# A helical minibinder against epididymal secretory protein E1

The binder covered a largely nonpolar surface of strands and loops on epididymal secretory protein E1 from Mirini, with a polar loop at one edge.

Target sequence: MRPYVILVVLLAIHRCSCVTPHSDCQNLPTFPSVSIGDCTEQPCKLKSGTTVKFDLSILVRGYVTSMKVKVNAYAMGATVAYPLPNDDVCAGLTDAECPLDDGELVNFQLLFPVLDSFPAVPCIATVTVTSDQGVQGCMTASLQVVR

Starting binder: GLEGLSPEERRRELRRRGAEERGRLRVEFERLLQEKGANQEWMEEREEEAEQMLRDAQRIYKNSKDEQERGEAEFNMVILEAFLRRLAALRAQQ

The two are predicted to dock like this:
Amino acid sequence: MRPYVILVVLLAIHRCSCVTPHSDCQNLPTFPSVSIGDCTEQPCKLKSGTTVKFDLSILVRGYVTSMKVKVNAYAMGATVAYPLPNDDVCAGLTDAECPLDDGELVNFQLLFPVLDSFPAVPCIATVTVTSDQGVQGCMTASLQVVR
Amino acid sequence: GLEGLSPEERRRELRRRGAEERGRLRVEFERLLQEKGANQEWMEEREEEAEQMLRDAQRIYKNSKDEQERGEAEFNMVILEAFLRRLAALRAQQ
């Protein structure tokens, strides 16, 4: 085996997605893979004034023609929906297009703008993807907006 | 983990884990507030800053014709109001 082939395989392994620690939602489908920016431990530090990438894999359930993403934040005893600029999951698929068949494994990228106007408080975000066939994935993660 | 649990047992365990995580978040933030809140200058600065951000968010919510901007302002209003209530409660303990 040539040395360069071994090196390329090792680099590919090191470049595999960084899995972000997260929690499942109660009685809902999970995302097989979750990456939030370069976060490898909770709370994920999100720098204000930047856009953070949420990369979520989805194991498709049913014949899906449309999908929407919702982000809810729990902070300081309040739960509030975050108004995403674009909630269209089909438009955010990086390796597929809707409609999708049952059992497909697809990758969705959510571009999350961390506004300078956000209070720098810790929160728990719940990310839910829902299709015309029902919930396709749900997860929670602890986040902290930082400067 | 969750393997071997019935659907109802899984639901209960996930609910318990969710409540536990929210409890840890609350405790950690309360600890921070207790530590920093002993400094009256810090408290006053944070309260003034939060009140100004709240006024700005309220103005945007009332006046903006952009639904996205109003939604972001509403999000900020909810969080800032909760933060200010917590600061007021902390001050009352002191």

Binder helices 1 and 3 made the contacts. Replacements were tested on the parent sequence, meaning the best design at that point. Every structure and binding effect here, however plausible, was computed rather than measured.

## 1. L14T

Binder L14, on helix 1, rested against target D24 and Q26. With threonine there, the design came out behind in the prediction and had no reliable docked position. The shorter, more polar side chain probably covered this loop less well.

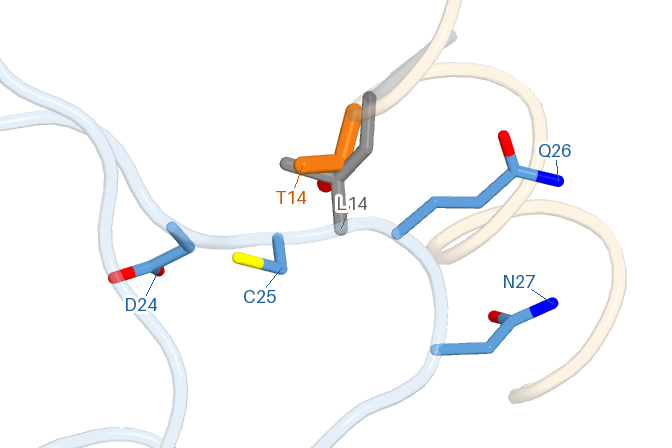
L14T, overlaid on the parent's pose near target D24 and Q26, with the old side chain gray, the new one orange and target residues blue. Dashes in these pictures mark polar contacts in a single prediction; the text counts only contacts that most of the models share.

## 2. E72P and F75L

On helix 3, binder E72 touched target L115, while F75 lay across target A73 and V80 through P83. Computed binding went down, and the placement became uncertain. Proline could have distorted the helix, and leucine offered less surface than the ring; either might have been responsible.

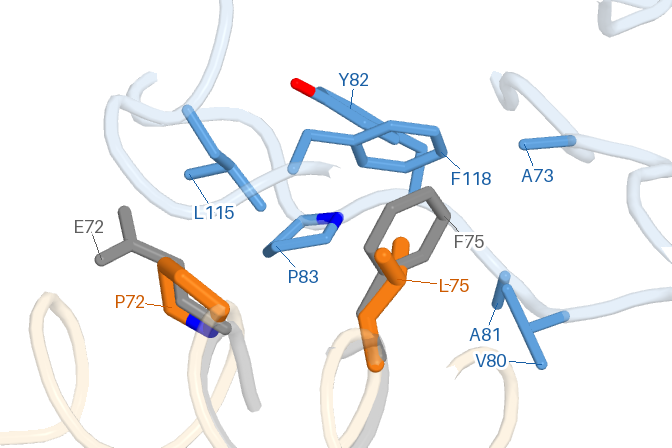
E72P and F75L near target V80, Y82, P83 and L115.

## 3. R26D

Binder R26, on helix 1, hydrogen-bonded to target Y74. The aspartate design ranked about level with the parent sequence and was not kept. D26 preserved the bond and also leaned on the ring, suggesting that a positive charge was unnecessary here.

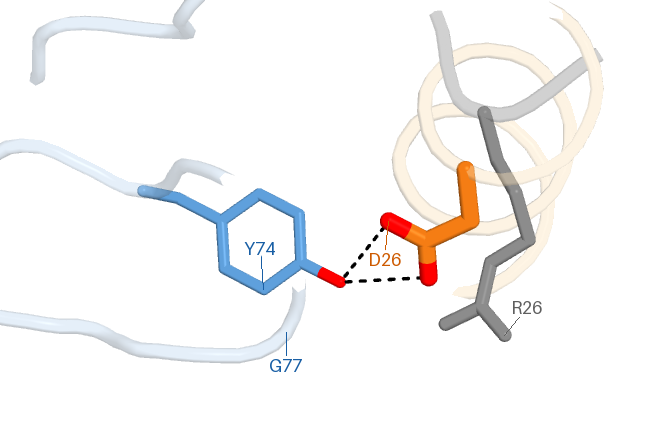
R26D beside target Y74 and G77.

## 4. R10V and R15Q

Early in helix 1, binder R10 formed a salt bridge with target D24, and R15 hydrogen-bonded to target Q26. The design ranked worse, with no dependable pose. Valine could not form the salt bridge and glutamine had less reach than arginine, but their effects were not separated.

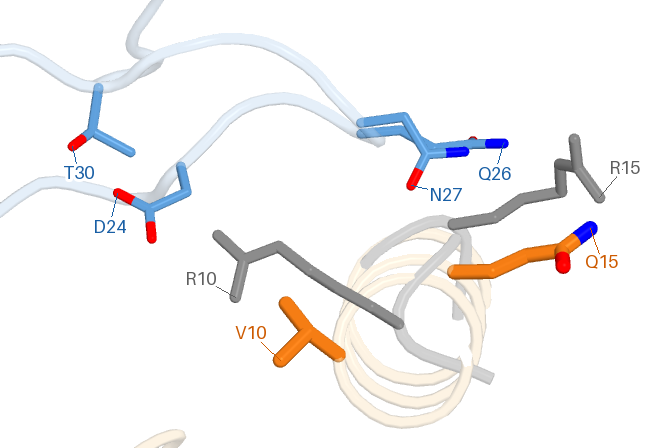
R10V and R15Q, overlaid on the parent's pose near target D24, Q26 and N27.

## 5. R15E and N76L

Binder R15 bonded to target Q26, and N76, on helix 3, to the side chain and backbone of target S117. Predicted binding fell, and the docking was unresolved. Leucine could not make asparagine's hydrogen bonds, though the charge reversal at 15 may also have mattered.

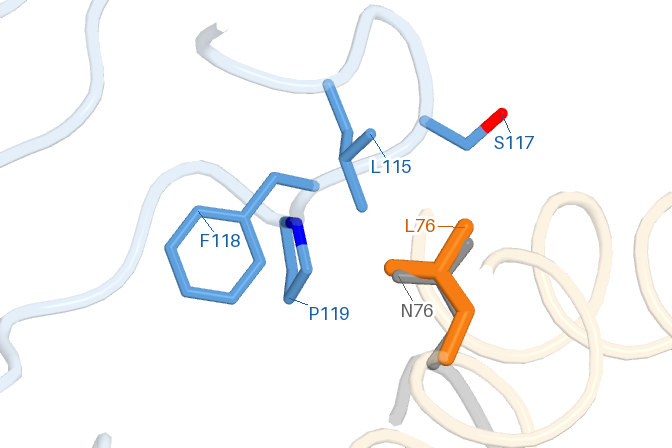
N76L near target L115, S117 and F118.

## 6. V78A

Binder V78, on helix 3, sat against target V80. Alanine left the design behind in the prediction, without a trustworthy pose. Trimming the side chain plausibly opened a gap in the nonpolar contact.

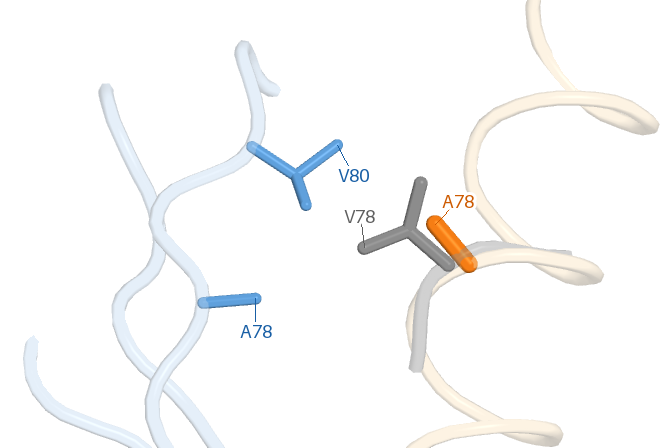
Binder V78A near target A78 and V80.

## 7. R26D and E74Y

Binder R26 bonded to target Y74, whereas binder E74, on helix 3, had no lasting target contact. This design ranked far better and became the parent sequence. D26 again bonded to and lay against target Y74, and the binder's new Y74 reached target V80. Since R26D alone had been neutral, the gain likely came from the new ring covering nonpolar surface, possibly in cooperation with D26.

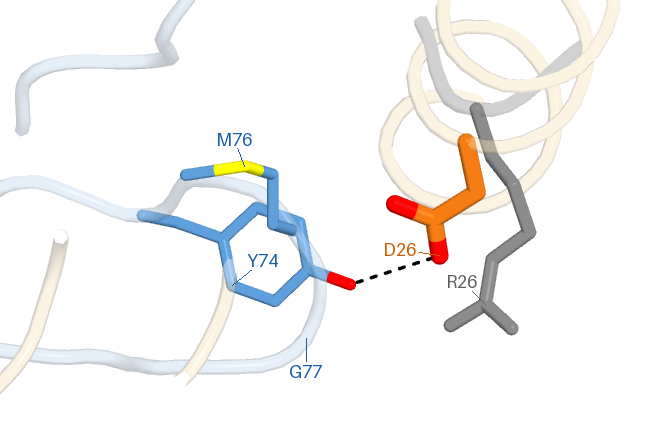
R26D beside target Y74, M76 and G77.

## 8. E72S

Binder E72 now touched target P83 and L115. With serine, computed binding went down. S72 still met P83 but lost L115, so glutamate's length appeared useful for spanning the two.

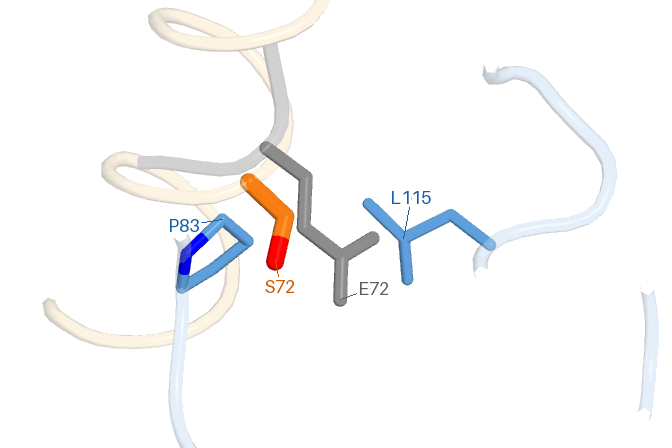
E72S near target P83 and L115.

## 9. L25F

Binder L25, on helix 1, nestled among target Y74, P122, C123 and I124. The phenylalanine design ranked far worse and could not be placed with confidence. A rigid ring was probably too bulky for this niche.

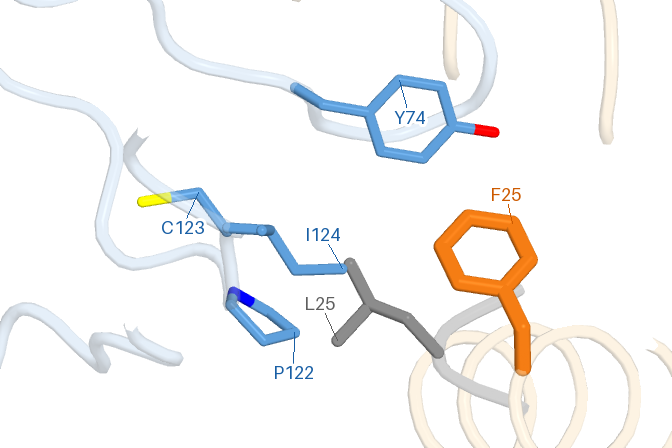
L25F, overlaid on the parent's pose near target Y74, P122, C123 and I124.

## 10. Q68K

Binder Q68, on helix 3, lay against target P83 and P85. The prediction was essentially unchanged, and the parent sequence stayed. K68 traded that packing for a hydrogen bond to the P85 backbone. Elsewhere, target R147 gained a salt bridge with binder E49 but also approached the like-charged binder R46. These shifts may have offset one another.

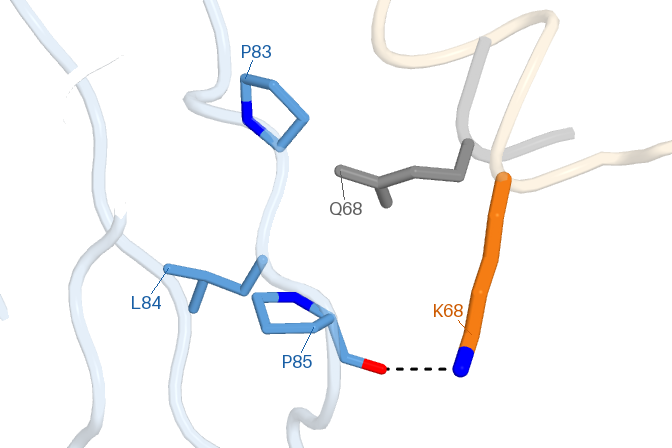
Q68K beside target P83, L84 and P85.

## 11. L25M

Binder L25 occupied the niche formed by target Y74 and P122 through I124. Methionine came out ahead in the prediction and was carried forward. It touched the same residues, so its flexible, unbranched chain presumably fitted them more closely than leucine or phenylalanine could.

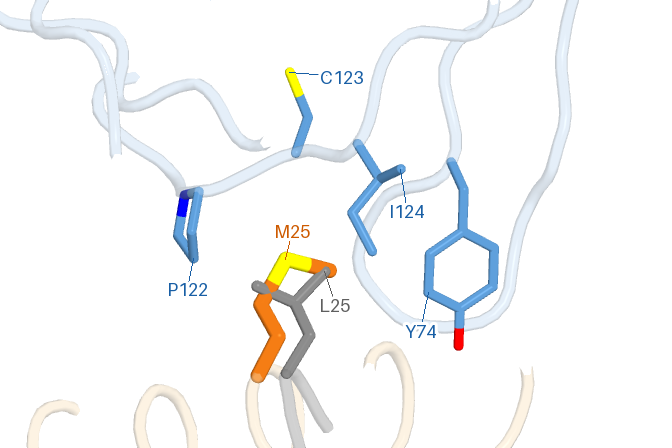
L25M among target Y74, P122, C123 and I124.

## 12. Q68E and G71I

Binder Q68 bonded to the target P83 backbone and touched P83 and P85; G71, a turn along helix 3, only grazed P83. Computed binding dropped sharply, leaving no credible pose. Isoleucine may have crowded the target, or glutamate may have failed to donate glutamine's hydrogen bond.

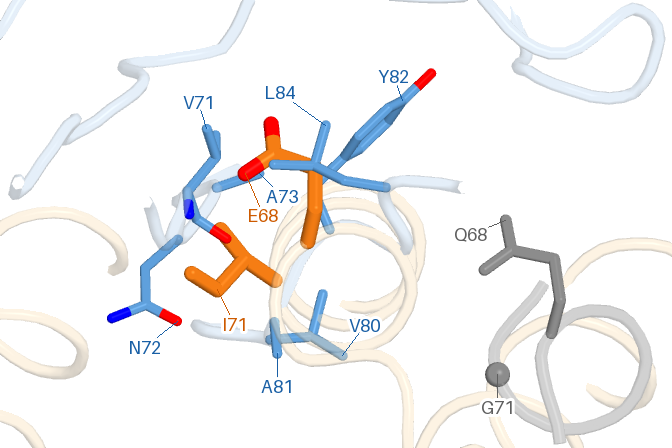
Q68E and G71I, overlaid on the parent's pose near target A73, V80, A81 and Y82.

## 13. R31Q

Binder R31, on helix 1, made no consistent contact with the target. The glutamine design ranked better and became the parent sequence. Q31 made none either, although binder N76 regained its bond to the target S117 backbone, binder L80 met target P119 again, and binder M53 left S117. Local contacts did not explain the gain, which may have been indirect.

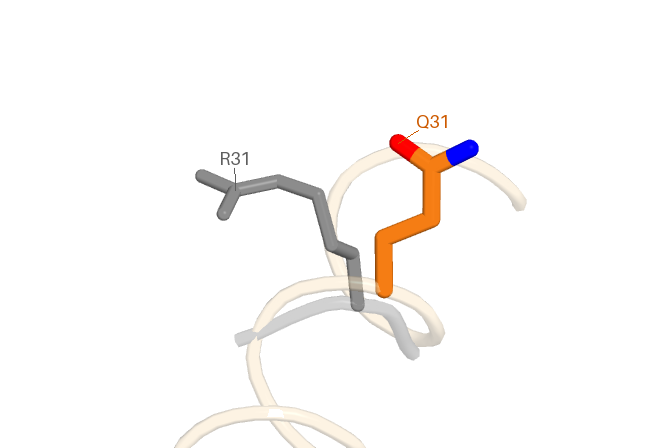
R31Q, with no target residue close enough to draw.

## 14. D26N and A82M

Binder D26 bonded to and rested on target Y74, and A82, on helix 3, touched target M76. The design came out behind in the prediction. N26 kept only the bond, while M82 reached target A78 as well as M76. Among other shifts, binder Y74 left target V80, and binder Q68 and N76 lost their bonds to the target backbone. Methionine might have displaced helix 3, but neither replacement was tested alone.

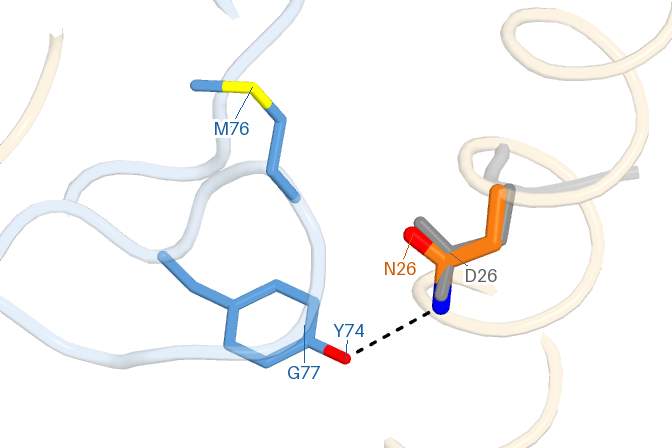
D26N beside target Y74, M76 and G77.

## 15. F29Y and F83L

Binder F29, on helix 1, lay against target M76, V121 and P122, and F83, on helix 3, against M76. Computed binding went up, and both replacements were kept. Y29 held the same contacts, while L83 added target V121. Leucine may have settled in more easily, though the tyrosine could equally have contributed.

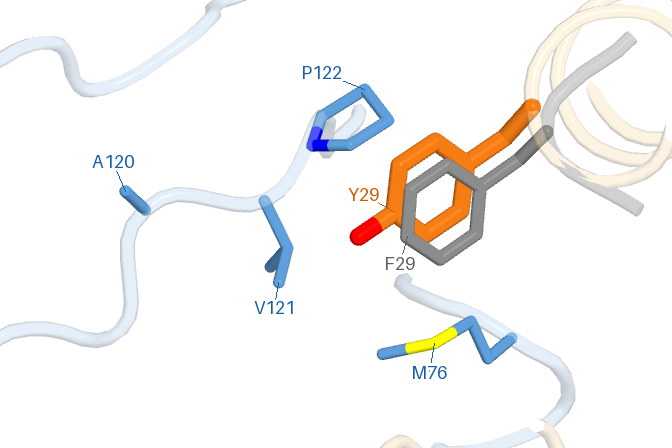
F29Y near target M76, V121 and P122.

## 16. L14F and L83I

Binder L14 touched target Q26, and L83 touched target M76 and V121. This design ranked worse, so the parent sequence stood. F14 retained Q26 and I83 added target P119, but binder Y29 lost target V121. Isoleucine's different branching may have disturbed the shared packing, although F14 could not be ruled out.

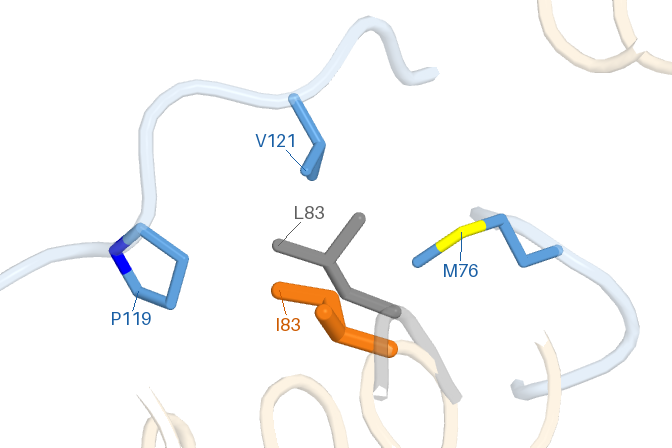
L83I near target M76, P119 and V121.

## The best design

Design 15 was the best overall, with a confidently modelled interface, and ranked far better than the start. It carried L25M, R26D, F29Y, R31Q, E74Y and F83L.

Final binder: GLEGLSPEERRRELRRRGAEERGRMDVEYEQLLQEKGANQEWMEEREEEAEQMLRDAQRIYKNSKDEQERGEAYFNMVILEALLRRLAALRAQQ

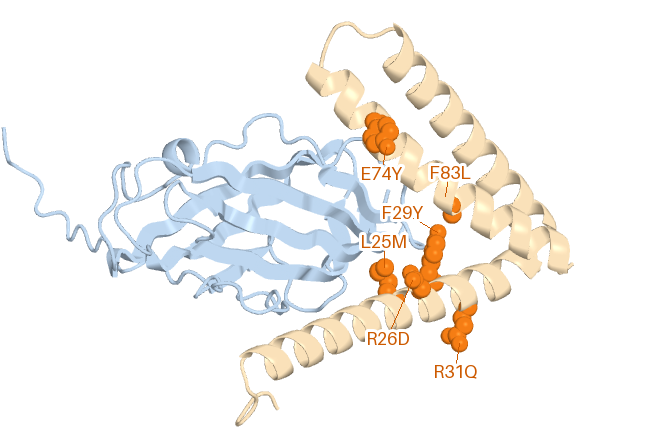
The final complex, with the target pale blue, the binder pale orange and side chains that differ from the start as orange spheres.

## What this target wants

The predictions favored close nonpolar coverage. On binder helix 1, that meant flexible methionine at 25 against target Y74 and P122 through I124, an aromatic ring at 29, and leucine at 14 against target Q26. Position 26 accepted either arginine or aspartate as a hydrogen-bond partner for target Y74.

On helix 3, binder Y74, F75, V78 and I79 surrounded target V80, while A82, L83 and R86 covered target M76. Binder Q68 and N76 supplied hydrogen bonds to target P83 and S117, and long E72 reached target L115. Away from the interface, glutamine was preferred to arginine at binder 31.

The predictions argued against phenylalanine at binder 25 and against shorter side chains at 14, 72 and 78. More tentatively, because these came in pairs, they discouraged proline in helix 3, bulk at 71 or 82, and removal of the polar contacts at 10, 15 and 76.